# Side-chain substitutions in a minibinder against a Streptomyces PqqD family protein

The starting design is a helical minibinder of 92 residues that lays its fourth helix against a PqqD family protein from Streptomyces, with its third helix alongside. All structures and binding outcomes described here come from computation, not from experiment.

Target sequence: MRRAFRKRRRKGTRDDVNIVIEAGVTAGIAEDGALTLLSPQGAPHFYAPEASAMWIALRQHGGDVRAAAAVLGSAWNADVSAVHRLLHGQVADWQRAGLVKASPEPAHAS

Starting design: SELVREFARELKRRFESEDFDLEEAFNEFLEYLKRAKSLEERSELQKVFGKFLKEVAREYGEDSEEFKDVFRRFLRVNAYNWLKQQRAELQQ

In silico complex, binder last:
């Protein structure tokens, strides 16, 4: 089967979006767990500890939002769907702030 | 273990009370966390309270500002404890 070779065909294109940290962004986590992200230009963004956990879980899972939500939901005995929604919203906020971006998607038409 | 079972019983009693107050239940969760003597015990307390919040949401819904506030604060506590474990690993 040549499906794997359809190349950029819509293969790896799914609803699954991987997140990549923008170059030059730096992160710090305070003693109380608060997250500070500095944009490449040095602009600070501050977040509560749950954002720190989301940041770390995403990083540990290669930017895979679904995998990060599953790990956090399991670890916290929280509804995974609720965690996933919260994580998706946080990622959108980080994208708008220029701190992360979506991985290049295959040319798959959803 | 025994601390965790005591907490679970207290949450059930509070939930069945006519004077049930979610904020007070959350404050009790924080007090039990202070009494925990191991990371495993803290994790078990978090699981108990998380399950309790699912029950509260099922019975009262999750749209009230009180529920949303307690849920966010609960996640913050769990994140803090989780982050402490992650920080130790990241520093290696």
């Amino acid at each position: 089967m040549r499906r794997a070779f359809r190349k950029r065909r819509r293969k790896g294109t799914r609803d699954d979006v991987n997140i990549v940290i923008e170059a030059g962004v730096t992160a710090g986590i305070a003693e109380d767990g608060a997250l500070t992200l500095l944009s490449p230009q040095g602009a600070p963004h501050f977040y509560a500890p749950e954002a720190s956990a989301m940041w770390i879980a995403l990083r540990q899972h290669g930017g895979d939002v679904r995998a990060a939500a599953a790990v956090l939901g399991s670890a916290w005995n929280a509804d995974v769907s609720a965690v996933h929604r919260l994580l998706h919203g946080q990622v959108a906020d980080w994208q708008r702030a220029g701190l992360v971006k979506a991985s290049p998607e295959p040319a798959h038409a959803s | 273990s025994e601390l965790v079972r005591e907490f679970a019983r207290e949450l059930k009693r509070r939930f069945e009370s006519e004077d049930f107050d979610l904020e007070e239940a959350f404050n009790e969760f924080l007090e039990y966390l202070k009494r925990a003597k191991s990371l495993e015990e803290r994790s078990e307390l978090q699981k108990v309270f998380g399950k309790f919040l699912k029950e509260v949401a099922r019975e009262y819904g999750e749209d009230s500002e009180e529920f949303k506030d307690v849920f966010r604060r609960f996640l913050r506590v769990n994140a803090y404890n989780w982050l402490k474990q992650q920080r130790a690993e990241l520093q290696q």

On the binder's fourth helix, L75, N78 and A79 gather around target W76, W82 and L83 cover a largely nonpolar patch that includes target P49, A53 and I56, and R76 forms a salt bridge with target E50. The third helix reaches the target loop bearing N77 and D79. Each candidate is compared with the working design, the best sequence up to that point. Substitutions are always in the binder, and their contact partners are in the target.

1. The first candidate carries G50->Y, K54->H, R76->W and L83->F. G50 grazes target N77, K54 meets target D79, R76 pairs with target E50, and L83 rests on the nonpolar patch. For this set, predicted binding is far lower, and the starting design stays. No reliable complex emerges; the lost charge pair and added bulk are both plausible causes.

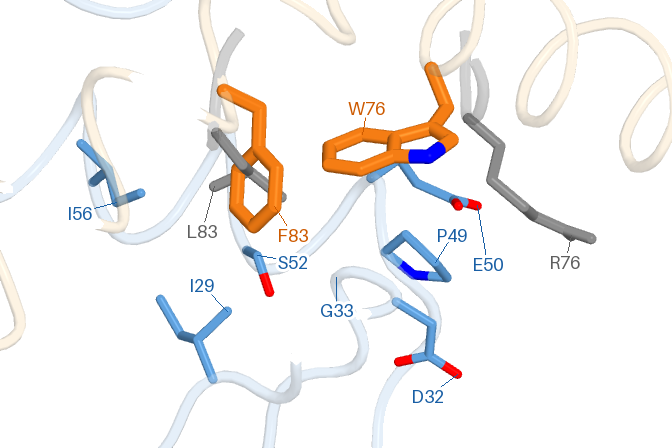
L83->F and R76->W near target P49, E50 and I56, with old side chains gray, new ones orange and target residues blue. Each close-up shows one of several predicted models, with close polar atoms joined by dashes; the text counts only contacts that most of the models share.

2. K51->E and N78->Q alter residues that brush target N77 and lie against target W76, respectively. Placed in the working design, they shift predicted binding favorably and are carried forward. E51 hydrogen-bonds to target N77, while Q78 keeps the packing and adds a hydrogen bond to the backbone of target W76. Either bond could contribute.

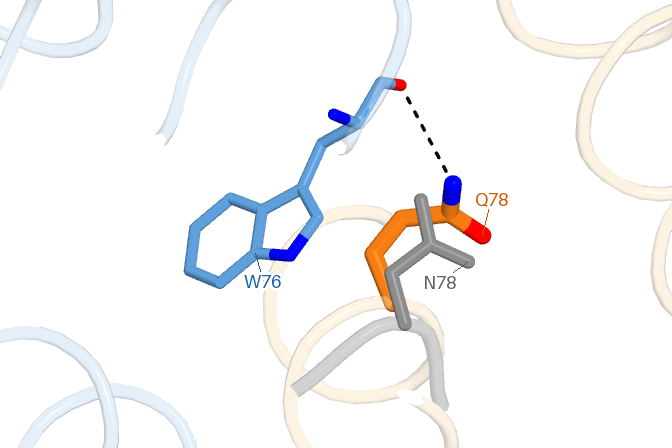
N78->Q beside target W76.

3. Next come F71->K, R72->K, Q78->N and W82->F. F71 covers target A78, A82 and L86, R72 pairs with target E50, Q78 holds target W76, and W82 sits on target A53 and I56. Once these are in the sequence, expected affinity is much lower, and they are dropped. The binder has no dependable placement, perhaps because charge and a smaller ring replace broad nonpolar surfaces.

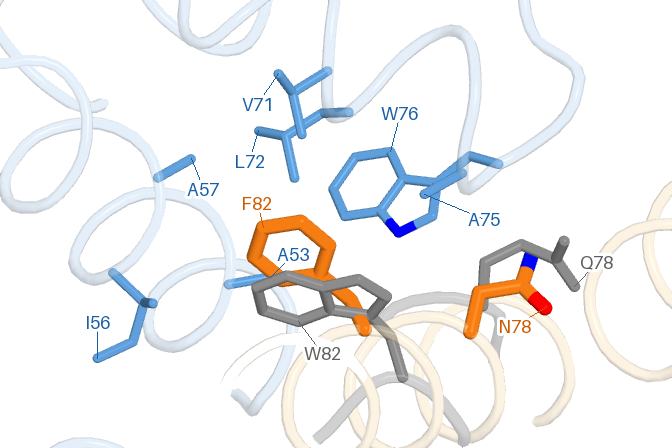
W82->F and Q78->N near target A53, I56 and W76.

4. E62->Y, F71->M, F74->A and A79->S are evaluated together. E62 pairs with target R85, F71 covers target A78, A82 and L86, and F74 and A79 border target W76. This binder is predicted to bind far more weakly and is discarded. With no credible complex to inspect, the loss of a salt bridge and of the phenylalanine rings is only a possible explanation.

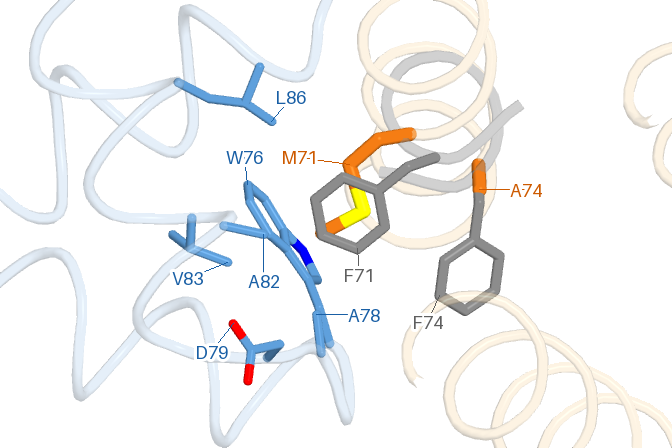
F71->M and F74->A near target W76, A78, A82 and L86.

5. This candidate combines K54->Y, F71->H, Y80->F and R87->N. K54 hydrogen-bonds to target N77, F71 lies on target A78, A82 and L86, Y80 touches target D32, and R87 bonds to the backbone of target I29 to E31. Modelled affinity declines sharply, so the working design stands. The docking is uncertain, but histidine may be too polar for its site and asparagine too short to replace arginine.

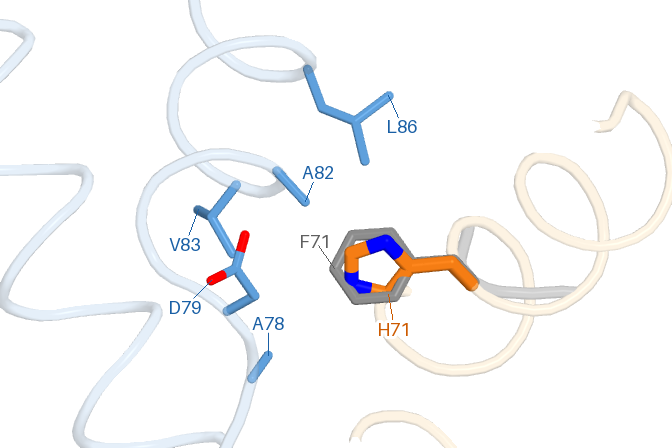
F71->H near target A78, A82 and L86, with the variant laid onto the earlier design's pose.

6. Consider K54->Q, F74->Y and A79->S. K54 bonds to target N77, F74 skims target W76, and A79 nestles among target P49, E50 and W76. Predicted affinity is raised, and all three are kept. Y74 hydrogen-bonds to the backbone of target W76 and N77, and S79 to target W76, while Q54 makes only light contact. The added hydroxyls may satisfy polar groups there with little extra bulk.

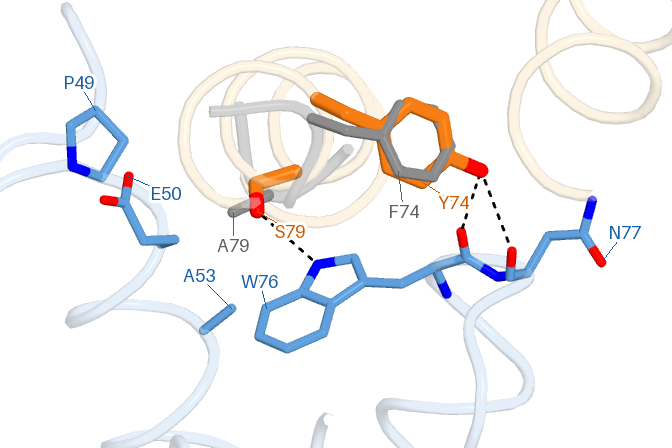
A79->S and F74->Y near target P49, E50, W76 and N77.

7. Q54->M, R76->W and R87->F replace a glutamine at the edge of target N77 to D79, an arginine paired with target E50, and another bonded to the backbone of target A30 and E31. For this set, computed binding is much lower, and it is set aside. No clear binding mode remains, possibly because neither aromatic ring can reproduce arginine's polar interactions.

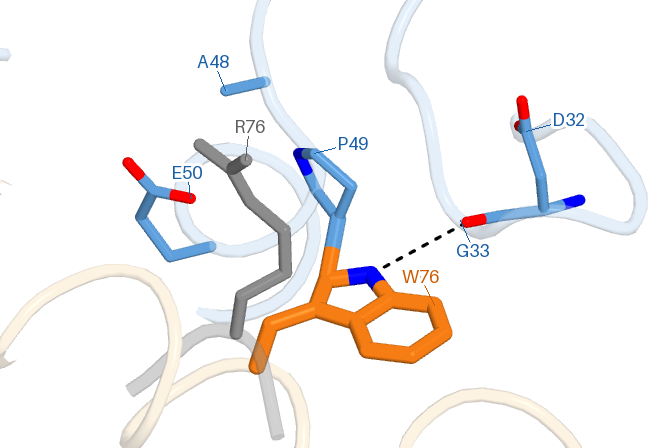
R76->W near target A48, P49 and E50.

8. The substitutions are K47->E, E62->I, L75->F and R87->K. K47 bonds through backbone to target N77, E62 pairs with target R85, L75 leans on target W76, and R87 holds target A30 and E31. Together they shift predicted binding unfavorably and are not retained. F75 spreads onto target M54, L72, V83 and L86, and I62 lies against target R85, but K87 loses its hold and the bond from S79 to target W76 disappears. The wider packing apparently fails to repay the polar losses.

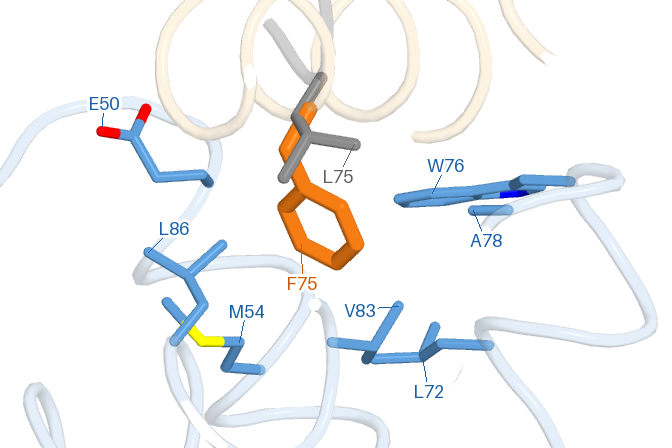
L75->F among target M54, L72, W76, V83 and L86.

9. E62->Y, R72->A and L83->I affect the salt bridges to target R85 and E50 and the leucine over target G33, P49, S52 and A53. With these in place, expected affinity is far lower, and the working design is kept. The complex cannot be placed reliably. Removing the charge pairs may be responsible, as may isoleucine's different branching.

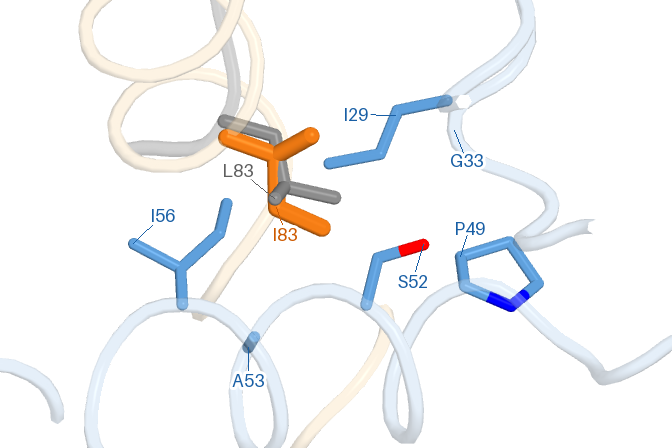
L83->I near target G33, P49, S52 and A53.

10. L45->I, Q54->K, Y74->F and S79->A change a residue off the interface, one grazing target N77 to D79, and the hydroxyl-bearing pair bonded to target W76. This binder is predicted to bind about as strongly as the working design, which stays. The hydroxyl bonds vanish, while A79 settles against target P49, E50 and W76. Because this reverses candidate 6 apart from L45->I, it casts doubt on how much those bonds supply.

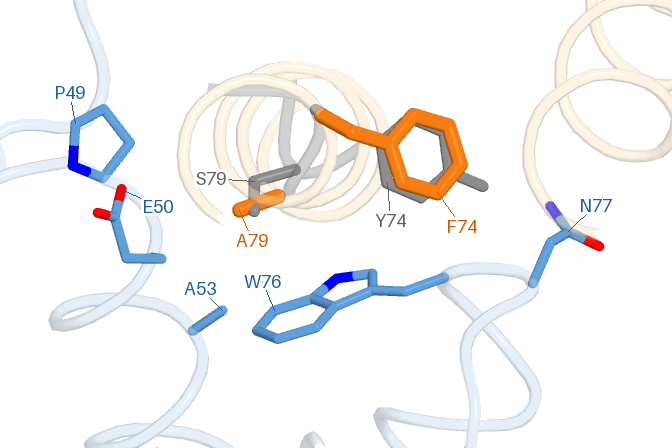
S79->A and Y74->F near target P49, E50, W76 and N77.

11. K47->A, L75->V and R76->K shorten residues that contact target N77, W76 and E50, respectively. For this variant, modelled affinity declines steeply, and it is dropped. V75 still reaches target W76, but A47 only skims target N77, and K76 touches target P49 without bridging to E50. Positive charge alone therefore seems insufficient at binder position 76, although the other changes may share in the loss.

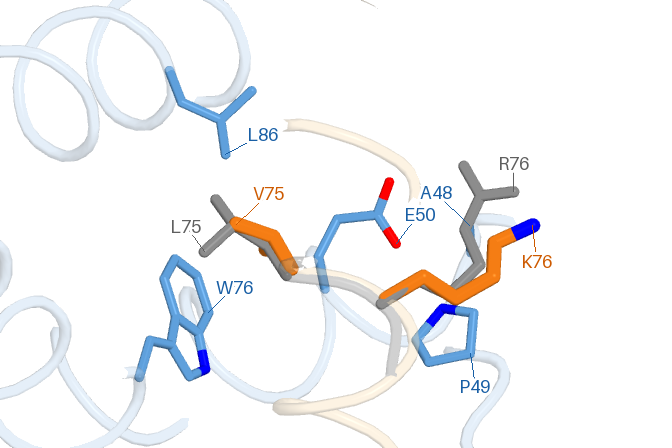
L75->V and R76->K near target P49, E50 and W76, with the old binder laid onto the new pose.

12. Take E51->D, R72->A, Y74->R and L75->H. E51 brushes target N77, R72 engages target E50, L86 and Q90, and Y74 and L75 flank target W76. Predicted affinity is greatly lowered, and none is adopted. No trustworthy complex forms, perhaps because a salt bridge goes while the surroundings of the target's tryptophan become more polar.

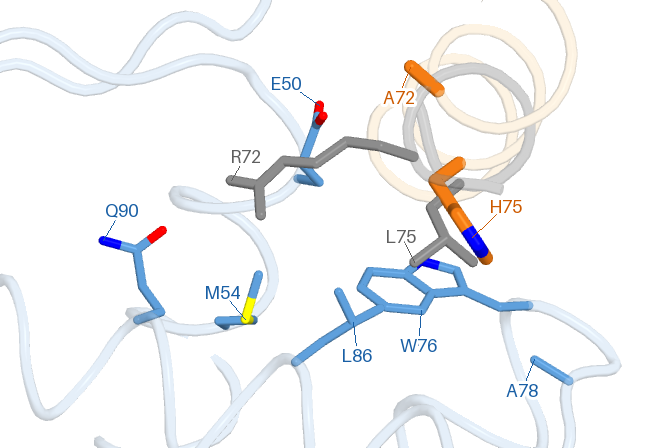
R72->A and L75->H near target E50, W76, L86 and Q90.

13. E28->L, D63->E, D69->S and N81->F all involve residues without lasting target contact. For this set, computed binding is higher, and it becomes the working design. The new side chains also stay off the target, and S79 gains contact with target P49 and E50 as some other contacts fade. The interface offers no clear explanation; an effect on the binder's own fold is possible.

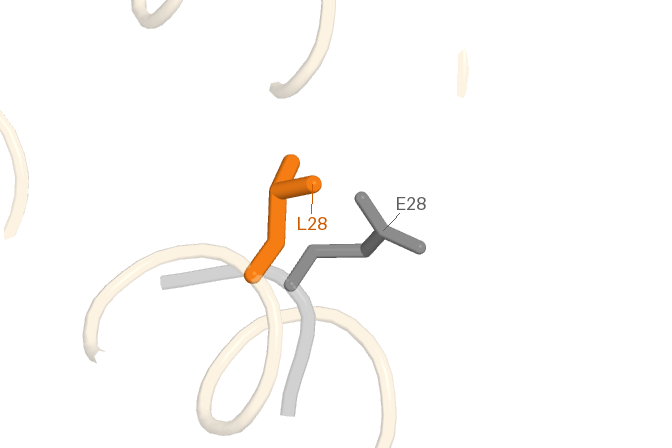
E28->L, with no target residue close enough to be drawn.

14. R42->Q, E51->K and F67->Y likewise change residues that do not steadily touch the target, E51 having drifted from target N77. They shift predicted binding favorably and are carried forward. None makes a new contact, so the gain is unexplained, but the return to K51 suggests that the glutamate from candidate 2 is dispensable.

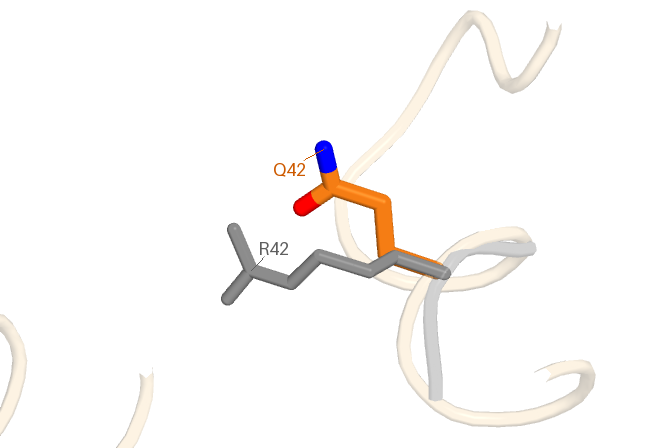
R42->Q, with no target residue near enough to appear.

15. Q78->Y, S79->N and Q86->Y replace the residues hydrogen-bonded to target W76 and, for Q86, to target Q60. Once they are introduced, expected affinity is much lower, and they are discarded. The binder finds no convincing placement. Larger side chains may crowd the target's tryptophan, particularly at binder position 79, where alanine and serine both fit.

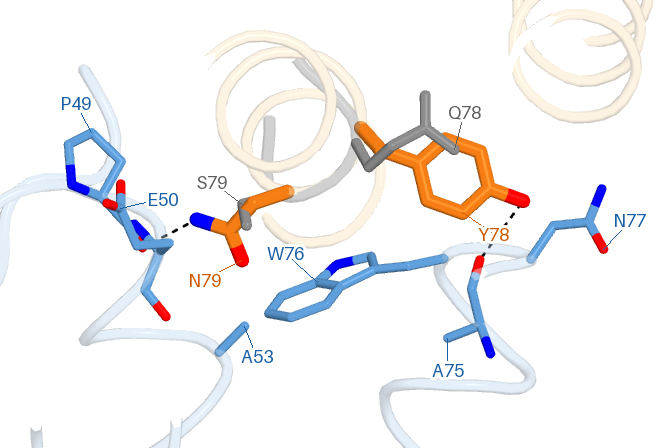
S79->N and Q78->Y near target P49, E50 and W76.

16. Y74->F and Q78->N alter residues bonded to the backbone of target W76 and, for Y74, N77. This binder is predicted to bind far more weakly and is not kept. F74 loses its hydrogen bonds, whereas N78 retains the same kinds of contact as glutamine. Since candidate 10 tolerates F74, the shorter amide or the combination may be responsible, though the contacts hardly explain so large a drop.

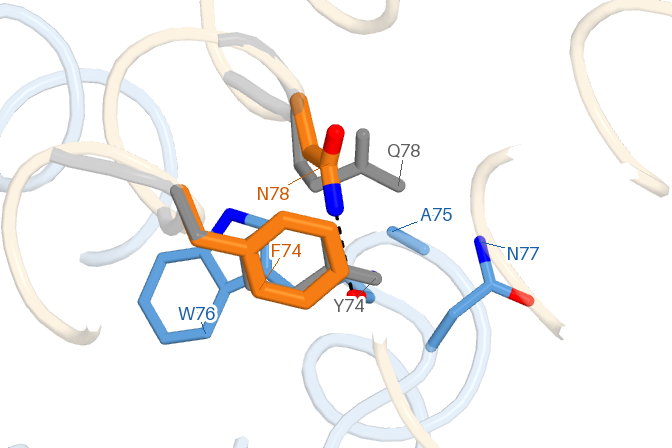
Q78->N and Y74->F beside target A75, W76 and N77.

17. G50->D and F71->E put acids in place of a glycine skimming target N77 and a ring resting on target A78. Modelled affinity declines markedly, and the working design stands. D50 gains a hydrogen bond to target N77, but E71 makes no lasting contact and E62 loses its salt bridge to target R85. Extra negative charge may sit poorly near the loop bearing target D79.

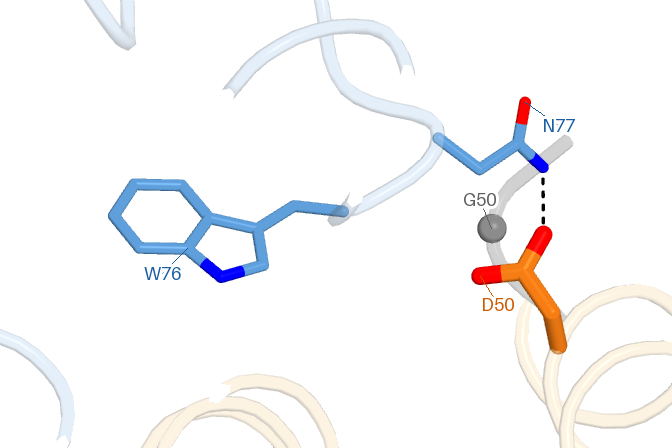
G50->D beside target W76 and N77.

18. Consider E62->K, Q78->E and L83->N. E62 pairs with target R85 while lying near target D79, Q78 bonds to the backbone of target W76, and L83 covers target G33, P49 and S52. Predicted affinity is lowered greatly, and the set is dropped. No reliable complex results. Lysine could repel the target's arginine, glutamate lacks the amide's hydrogen-bond donor, and asparagine offers little nonpolar surface.

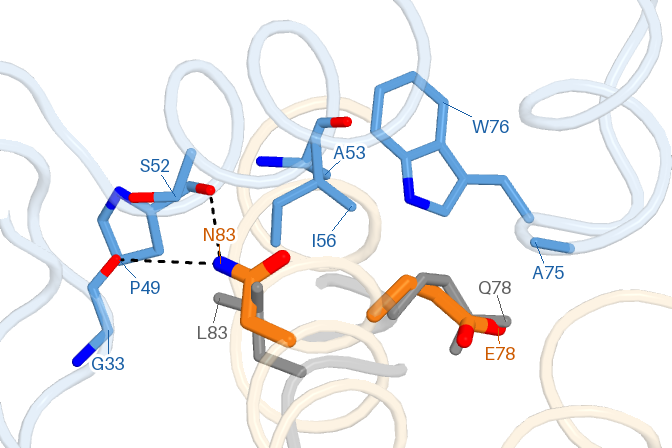
L83->N and Q78->E near target G33, P49, S52 and W76.

The best design overall is candidate 14, which has a confidently modelled interface and is predicted to bind far better than the start. It retains E28->L, R42->Q, K54->Q, D63->E, F67->Y, D69->S, F74->Y, N78->Q, A79->S and N81->F.

Final design: SELVREFARELKRRFESEDFDLEEAFNLFLEYLKRAKSLEEQSELQKVFGKFLQEVAREYGEESEEYKSVFRRYLRVQSYFWLKQQRAELQQ

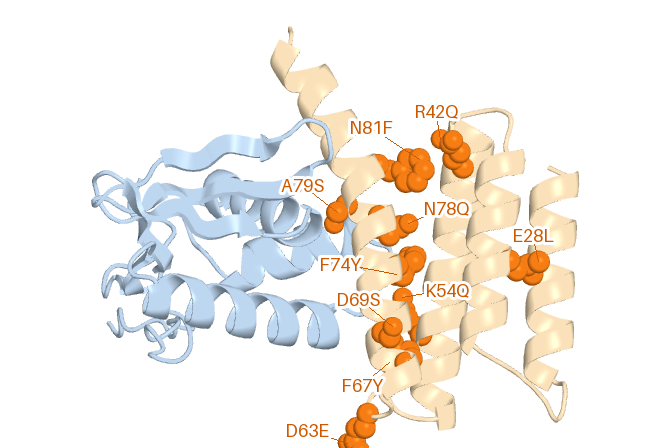
The final complex, with the target pale blue, the binder pale orange, and side chains that differ from the start as orange spheres.

The predictions favor a binder whose fourth helix surrounds target W76, with leucine at 75, glutamine at 78, a small serine or alanine at 79, and an aromatic residue at 74, where tyrosine can bond to the target backbone. Binder F71 supplies nonpolar contact with target A78, while W82 and L83 cover the patch around target P49, A53 and I56. At the margins, the favored binder residues are R76 against target E50, R87 against the backbone of target A30 and E31, E62 against target R85, and Q86 against target Q60.

Since every candidate changes several residues, these preferences are inferences. The predictions argue against replacing binder R72, R76 or R87, even with lysine, against polar residues at binder positions 71, 75 and 83, and against enlarging the residue at 79. Added packing that comes at the cost of polar contacts is also disfavored, whereas positions away from the interface are worth exploring.